Q: The target is a ProQ/FinO domain-containing protein from Enterobacteriaceae: MGRKTRSNRYKKIIQALSDRYPAAFSLTPYKVLPLHDGIYDEIFHDLGRIPPEYKKRIAFAVWWHRNRTSYLRAIAFGEHYRNLAGNRLERPSVESMRQARDELIRRGEWSKRMEKLHKVNTGRKNAANR
The starting binder is a nanobody: QVQLQESGGGLVQPGGSLRLSCAASGFTFSEQSMSWVRQAPGEGREWVSSINYRGSSTYYDDSVKGRFTIARDNVKNTLYLLMDSLKSDDTAVYYCTTGLILGGIFIDFGVWGQGTQVTVSS

Co-folded model of the target and the binder:
Amino acid sequence: MGRKTRSNRYKKIIQALSDRYPAAFSLTPYKVLPLHDGIYDEIFHDLGRIPPEYKKRIAFAVWWHRNRTSYLRAIAFGEHYRNLAGNRLERPSVESMRQARDELIRRGEWSKRMEKLHKVNTGRKNAANR
Amino acid sequence: QVQLQESGGGLVQPGGSLRLSCAASGFTFSEQSMSWVRQAPGEGREWVSSINYRGSSTYYDDSVKGRFTIARDNVKNTLYLLMDSLKSDDTAVYYCTTGLILGGIFIDFGVWGQGTQVTVSS
């Protein structure tokens, strides 16, 4: 089936995740937040036993979400990672912020205004990384 | 260009050690969970080990626990597999990939290296 149909399935799954975990997930681009690297384990621990095919579908949807332009933008600007409950954890490393910017540039989704903000936020991240 | 390039394979005697490396480029490596998968001649792919994208958790197949160690360096964009106490059953091509393990299920996100051959000769 085509990419629009797969994307619609991922959006439905992310919407369901945002209904259940509104502090961690959103489809609204400006509300998208970075997710800590234990997020998959937290989701599946909370959901309990589910069929393997549903685990795969959810994992692909979360992977799709973490590759969205809005998600990379949140990384590039140094927004705090969230756990499933929405608690703020550490900020992305300067390396992660730079790699997300480079990917957004490659996509044609980077502007002068974003570059200014990125430079400010990487400067603050370097100071805060005490 | 998205690339994963494995290295460090070779011929080793039983009980020996090898360190595999995987150089990553062209994508946000520091935000991707990574895995090692192996394939012996005439067999299917077998998941070996995984690591979360920030390195907070590591996972191992039971057949390699206590012998293999996965690690990552997100500044150098490199994934490692340290293999100790090698056995003939470990003979395989070892692949670096962007997949992860969840509840015993390997999930393949589709970026793979070319593989590096490990041969344990008895």
């Amino acid at each position: 089936m085509g990419r629009k149909t797969r994307s619609n399935r991922y959006k439905k799954i992310i919407q369901a995740l945002s209904d259940r975990y509104p502090a961690a997930f959103s489809l609204t681009p400006y509300k998208v937040l970075p997710l800590h690297d234990g997020i998959y384990d937290e989701i599946f621990h909370d959901l309990g036993r589910i069929p393997p095919e549903y685990k795969k579908r959810i994992a692909f949807a979360v992977w799709w979400h973490r590759n969205r332009t809005s998600y990379l933008r949140a990384i590039a600007f140094g927004e705090h990672y969230r756990n499933l409950a929405g608690n703020r954890l550490e900020r992305p490393s300067v390396e992660s912020m730079r790699q997300a910017r480079d990917e957004l540039i490659r996509r044609g989704e980077w502007s002068k205004r974003m570059e200014k903000l990125h430079k400010v936020n990487t400067g603050r991240k370097n100071a805060a990384n005490r | 260009q998205v690339q994963l390039q494995e290295s460090g394979g070779g011929l080793v005697q039983p009980g020996g050690s090898l360190r595999l490396s995987c150089a990553a480029s062209g994508f946000t490596f520091s935000e991707q969970s990574m895995s090692w998968v192996r394939q012996a001649p005439g067999e299917g792919r077998e998941w070996v080990s995984s690591i979360n994208y920030r390195g907070s958790s590591t996972y191992y197949d039971d057949s390699v626990k206590g012998r293999f160690t996965i690690a990552r360096d997100n500044v150098k964009n490199t994934l490692y597999l340290l293999m100790d106490s090698l056995k003939s059953d470990d003979t395989a091509v070892y692949y670096c990939t962007t997949g992860l393990i969840l509840g015993g299920i390997f999930i393949d996100f589709g970026v793979w290296g070319q593989g590096t051959q490990v041969t344990v000769s008895s």
How does it sit on the target?

A: All structures and binding outcomes here are computed rather than measured. Numbering runs sequentially along each chain, without an antibody scheme.

The binder's CDR1 loop lies against target Ser96 and Gln99, and its Glu31 forms a salt bridge with target Arg66. CDR2 gathers around target Asp37. CDR3 lays hydrophobic side chains across a helical surface that includes target Tyr40, Ala59, Phe60 and Trp63.

Q: Does the binder mutant Ser30Ala/Tyr53Phe weaken or strengthen the association?

A: It is predicted to strengthen it. In CDR1, Ser30 hydrogen-bonds to target Ser96 and Gln99; alanine bonds to both through its backbone and rests against Ser96. In CDR2, Tyr53 hydrogen-bonds to target Arg66 and the backbone of Leu35 and His36. Phenylalanine gives up those bonds, stays against target Asp37 and Arg66, and adds Tyr81. Packing may serve better than hydroxyl groups here, though neither mutation can be credited alone. Both are carried forward.

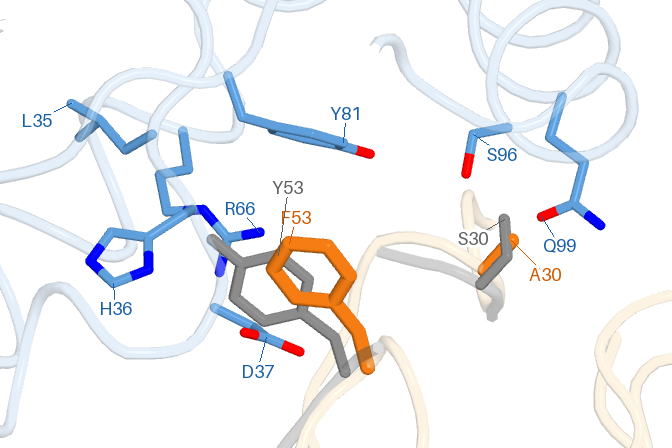
Ser30Ala/Tyr53Phe near target Asp37, Arg66, Tyr81, Ser96 and Gln99, with old side chains gray, new ones orange and target residues blue. Each close-up shows one of several predicted models, with close polar atoms joined by dashes; some don't hold up in repeat predictions, and the text doesn't count them.

Q: Is binding impaired by adding Asn52Asp/Ile107Glu?

A: Yes, severely, in the prediction. Asn52 in CDR2 hydrogen-bonds to target Asp37, and Ile107 in CDR3 lies against target Lys56 and Ala59. The mutant cannot be placed reliably, so its contacts are unknown. Repulsion from Asp37 and a charge on a nonpolar contact are both plausible costs.

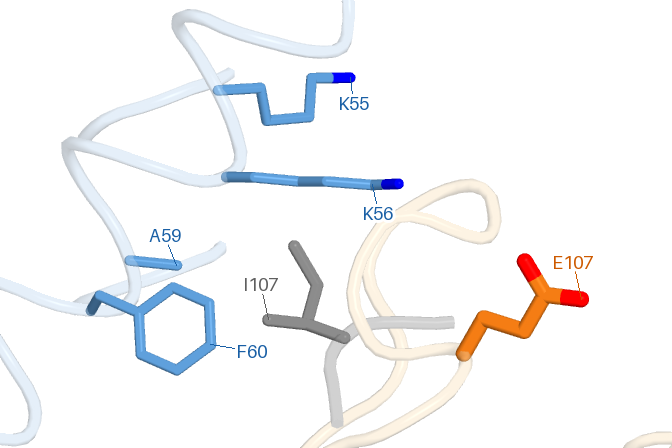
Ile107Glu laid onto the earlier design's pose, beside target Lys55, Lys56, Ala59 and Phe60.

Q: What is the expected outcome of Ser56Asp/Phe109Trp?

A: Probably much diminished binding. Ser56 in CDR2 only grazes target Asp37, while Phe109 in CDR3 nestles among target Tyr40, Ala59, Phe60 and Trp63. No dependable pose emerges. The aspartate may repel Asp37, or tryptophan may be too large for its site.

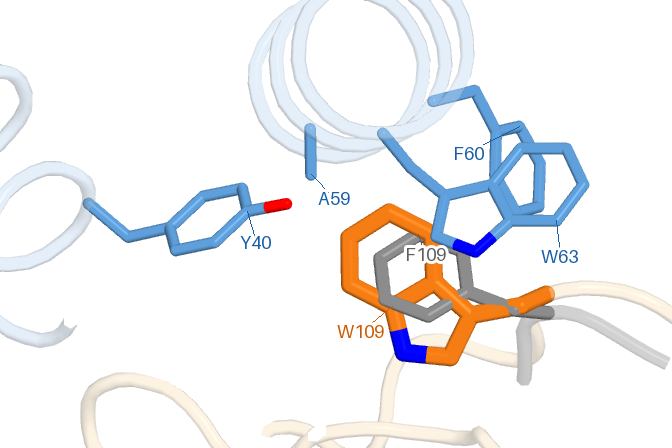
Phe109Trp among target Tyr40, Ala59, Phe60 and Trp63.

Q: Where does Phe53Leu/Leu100Trp land relative to the best design so far?

A: Far below it in predicted binding. Leu53 keeps target Asp37 but loses the ring's contacts with Arg66 and Tyr81. In CDR3, Leu100 touches target Tyr40, whereas tryptophan finds no lasting partner. Binder Glu31 also loses its salt bridge. Either mutation could be responsible.

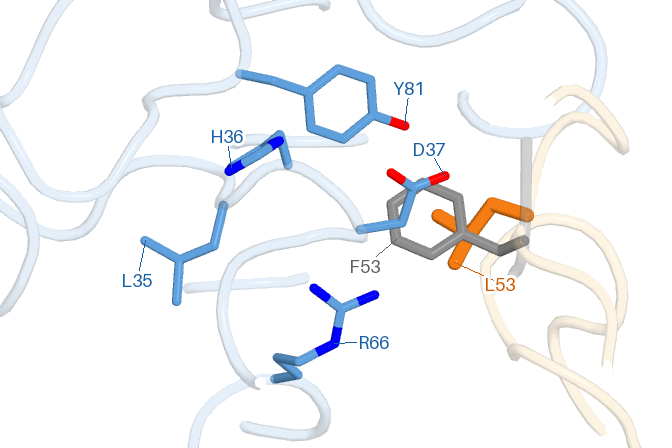
Phe53Leu near target Asp37, Arg66 and Tyr81.

Q: After Ala30Ser/Glu31Lys, how well does the nanobody bind?

A: Far less well than before, by prediction. Position 30 regains its hydroxyl near target Ser96. Glu31 pairs with target Arg66 and hydrogen-bonds to Tyr81 and Ser96, so lysine would put a positive charge beside an arginine. That is a likely cost, but there is no trustworthy pose to confirm it.

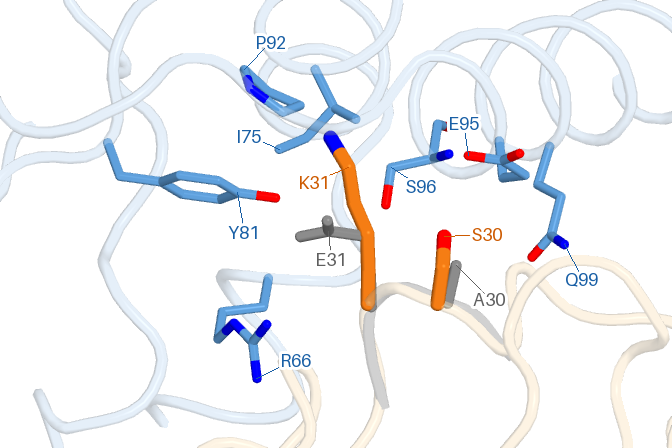
Ala30Ser/Glu31Lys laid onto the earlier design's pose, near target Arg66, Tyr81, Ser96 and Gln99.

Q: Does Glu31Asp/Phe53Tyr weaken or strengthen the association?

A: It is predicted to weaken it greatly. Asp31 keeps the salt bridge to target Arg66 and the bond to Tyr81, but loses glutamate's packing against Ile75, Tyr81 and Ser96 and its bond to Ser96. Tyr53 bonds to the backbone of target Asp37 and leaves Arg66. Reach may matter as well as charge at position 31, though the restored hydroxyl could share the blame.

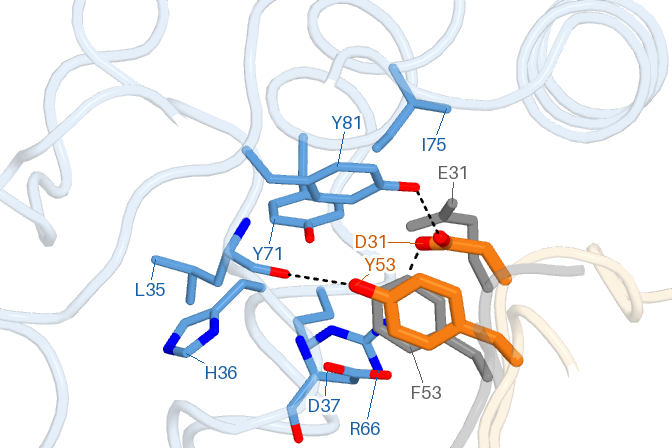
Glu31Asp/Phe53Tyr near target Asp37, Arg66, Ile75 and Tyr81.

Q: Is binding impaired by Ala30Leu/Ile107Asp?

A: Yes, a large loss is expected. Ala30 sits close against target Ser96, where leucine may not fit, and Asp107 puts a short, charged group where isoleucine meets target Lys56 and Ala59. The mutant's placement is uncertain, so both explanations are inferences.

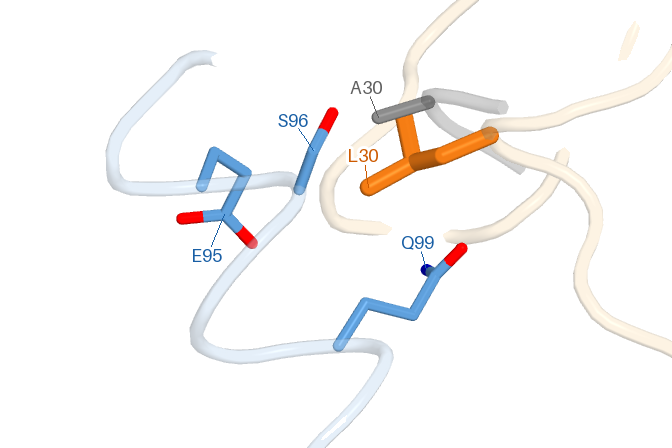
Ala30Leu beside target Glu95, Ser96 and Gln99.

Q: What is the expected outcome of Ile107Trp alone?

A: Probably greatly diminished binding. Tryptophan still touches target Lys56 but loses isoleucine's contact with Ala59. Hydrophobicity alone seems insufficient: a compact, branched side chain may fit this helix better than a broad ring.

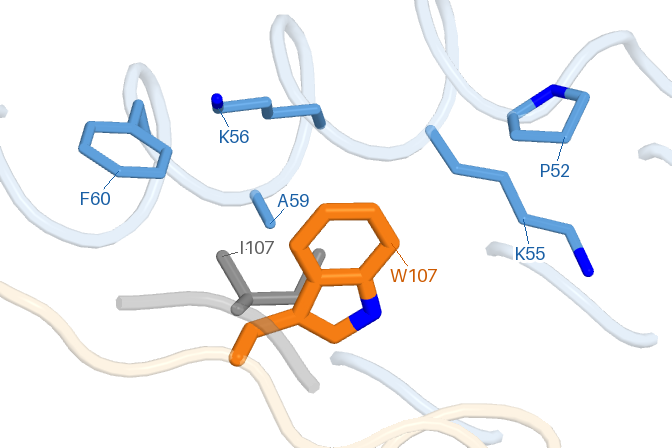
Ile107Trp near target Lys56, Ala59 and Phe60.

Q: Where does Phe53Asn land against the best design so far?

A: Far below it, as modelled. Asparagine touches only target Asp37, giving up Arg66 and Tyr81 just as leucine does. This single mutation suggests that the aromatic ring is valuable for spanning those residues.

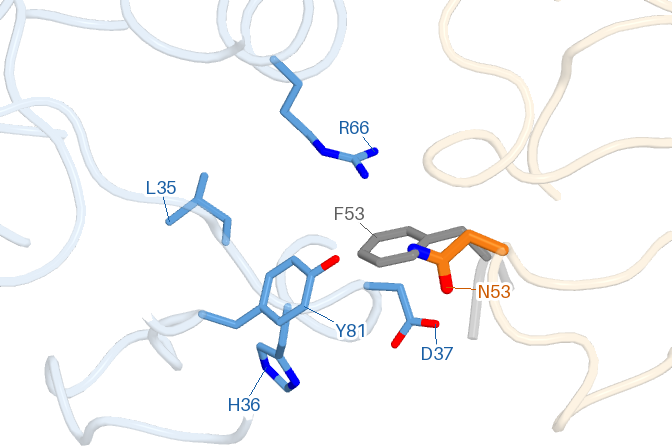
Phe53Asn near target Asp37, Arg66 and Tyr81.

Q: After Ile107Gln/Phe109Met, how well does it bind?

A: The prediction is much less well. Polar Gln107 loses isoleucine's hold on target Lys56 and Ala59. Met109 keeps target Phe60 and Trp63 but not Tyr40 or Ala59, and binder Ala30 loses its backbone bond to target Ser96. Thinner hydrophobic packing by CDR3 is the likely cause.

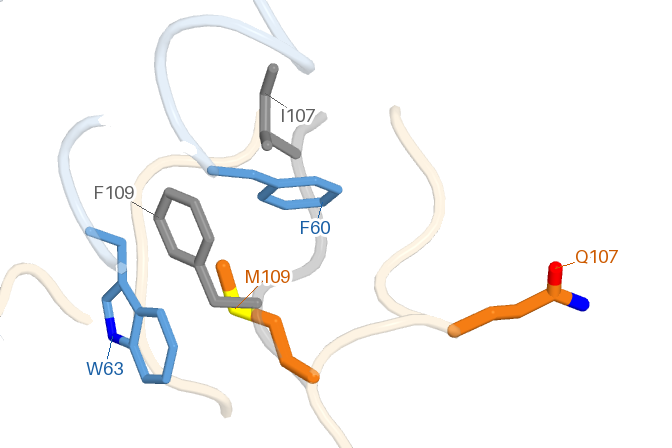
Ile107Gln/Phe109Met with the old binder laid onto the new pose, near target Phe60 and Trp63.

Q: Does Asn52Asp/Tyr59Phe weaken or strengthen the association?

A: It sharply weakens the computed association, and no reliable pose is found. Tyr59 in CDR2 has no stable target contact in the best design so far, so suspicion falls on Asp52, which replaces a hydrogen-bond donor to target Asp37 with a like charge. No mutant isolates that mutation, however.

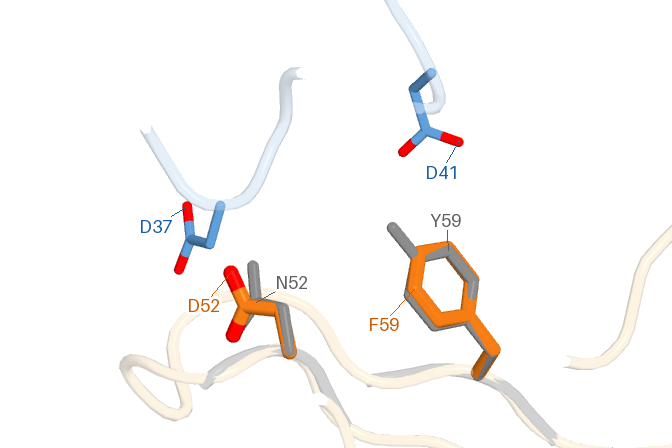
Asn52Asp/Tyr59Phe laid onto the earlier design's pose, near target Asp37 and Asp41.

Q: Is binding impaired by Phe29Thr/Gly55Lys?

A: Yes, predicted binding falls steeply. In CDR1, Thr29 hydrogen-bonds to target Gln99, as the Phe29 backbone does. In CDR2, Lys55 reaches target Asp37, where glycine makes no steady contact. Some packing is gained elsewhere, but binder Ala30 and Glu31 lose their bonds to target Ser96. Perhaps Phe29 supports the shape of CDR1, or CDR2 needs glycine's flexibility; the contacts do not settle it.

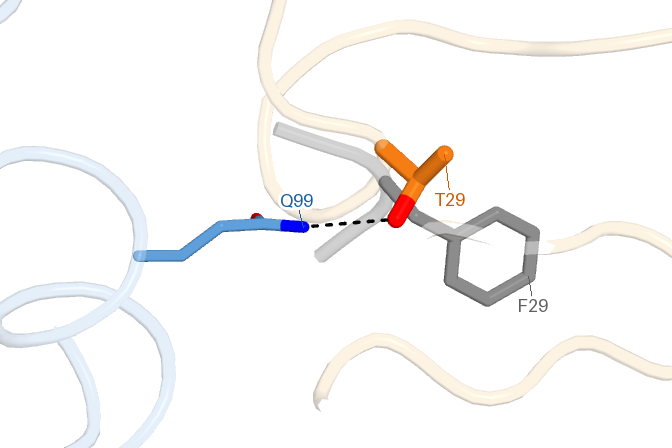
Phe29Thr beside target Gln99.

Q: What is the expected outcome of Phe109Val?

A: Probably diminished binding. Valine retains target Phe60 and Trp63 but, like methionine, loses Tyr40 and Ala59. Binder Ile107 picks up target Lys55, while binder Glu31 loses its salt bridge. Valine seems too small to cover the patch that phenylalanine fills.

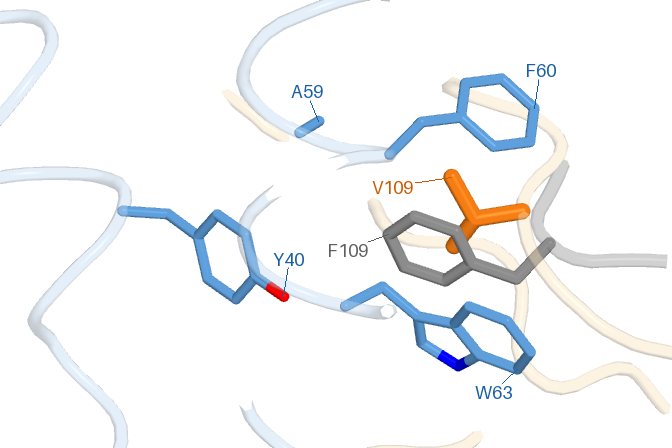
Phe109Val among target Tyr40, Ala59, Phe60 and Trp63.

Q: Where does Glu31Asp/Gln32Tyr land relative to the best design so far?

A: Far below it in the predictions, with no convincing pose. Shortening Glu31 may again cost contact with target Ile75 and Ser96. Its CDR1 neighbor Gln32 hydrogen-bonds to target Trp63, where tyrosine could be too bulky. The two effects cannot be separated.

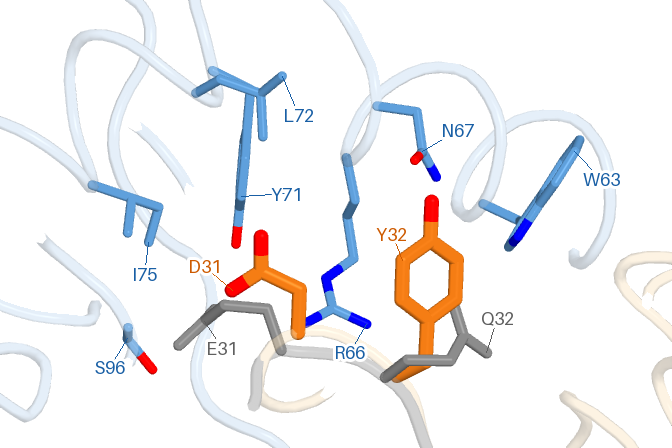
Glu31Asp/Gln32Tyr laid onto the earlier design's pose, near target Trp63, Arg66, Ile75 and Ser96.

Q: After Gln32Met alone, how well does it bind?

A: It is expected to bind less well than before. Methionine is similar in size but lacks the amide, and only brushes target Trp63. A new hydrogen bond from binder Ser56 to target Asp37 apparently does not make up for the one lost.

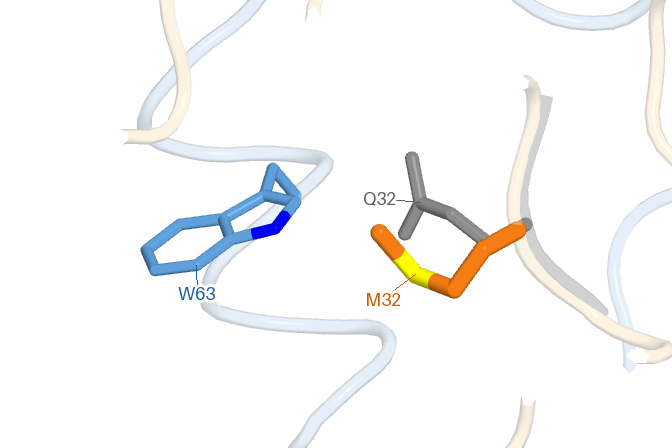
Gln32Met beside target Trp63.

Q: Does Asn52Tyr weaken or strengthen the association?

A: It strengthens the predicted association. Tyrosine gives up asparagine's hydrogen bond to target Asp37 but still lies against that residue. Elsewhere, binder Arg54 gains packing with target His36 and Tyr81, and the backbone of binder Gly103 bonds to target Asp41. Binder Glu31 loses its salt bridge, and framework Val75 leaves target Glu95. The ring may help the surrounding loops settle, since its own contacts do not explain the gain. This mutation is carried forward.

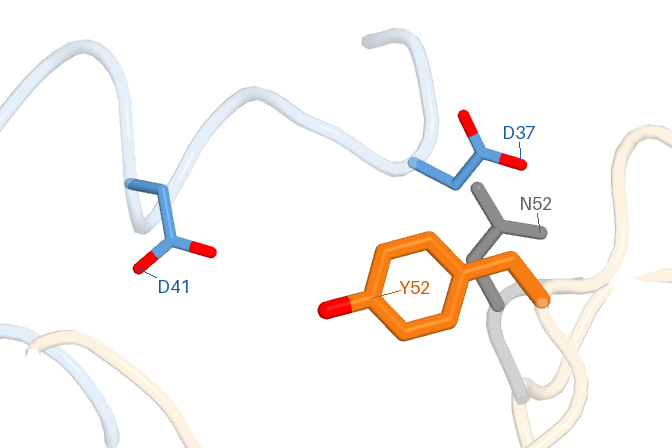
Asn52Tyr near target Asp37 and Asp41.

Q: Is binding impaired by adding Arg54Lys/Leu102Phe to that design?

A: Yes, heavily, as computed. In CDR2, Arg54 forms salt bridges with target Asp37 and Glu90. Lysine keeps only the bridge to Glu90 and loses the packing against His36 and Tyr81. In CDR3, Leu102 touches target Tyr40, and phenylalanine extends that to Phe44, Lys55, Ile58 and Ala59. Binder Tyr52 gains a bond to target Asp41 as binder Gly103 loses one. Broader contact evidently does not guarantee improvement: arginine's flat, charged end may be missed, or the ring may displace CDR3.

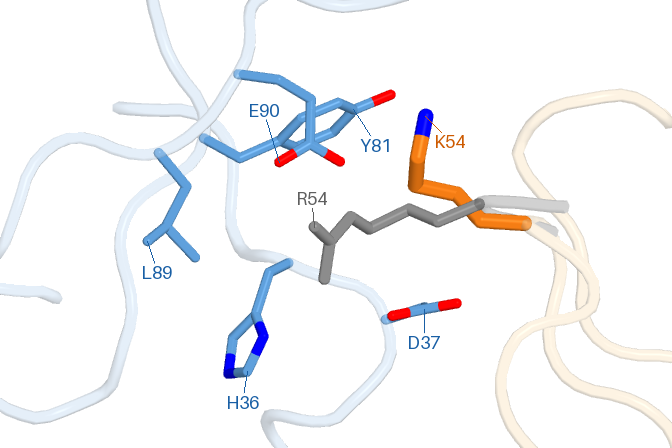
Arg54Lys near target His36, Asp37, Tyr81 and Glu90.

Q: Which design is best overall?

A: Ser30Ala/Asn52Tyr/Tyr53Phe, which has a confidently modelled interface and is predicted to bind far better than the start: QVQLQESGGGLVQPGGSLRLSCAASGFTFAEQSMSWVRQAPGEGREWVSSIYFRGSSTYYDDSVKGRFTIARDNVKNTLYLLMDSLKSDDTAVYYCTTGLILGGIFIDFGVWGQGTQVTVSS

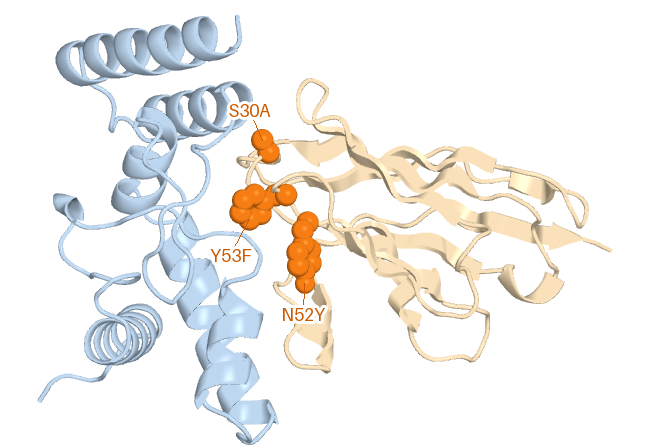
The whole final complex, with the target pale blue, the binder pale orange and the side chains that differ from the start as orange spheres.

Q: What does this target want from a binder?

A: In CDR1, the predictions favor a small Ala30 against target Ser96, a Glu31 long enough to reach target Ile75, Tyr81 and Ser96, and Gln32 beside target Trp63. In CDR2, they favor aromatic Tyr52 and Phe53 around target Asp37, with Arg54 bridging target Asp37 and Glu90. In CDR3, they favor hydrophobic side chains of matching size: Ile107 against target Lys56 and Ala59, and Phe109 among target Tyr40, Ala59, Phe60 and Trp63.

Single mutations argue against asparagine at binder position 53, methionine at 32, tryptophan at 107 and valine at 109. Paired mutations suggest, less firmly, avoiding acidic residues near target Asp37, a shorter or positive side chain at binder position 31, and polar or charged ones at 107.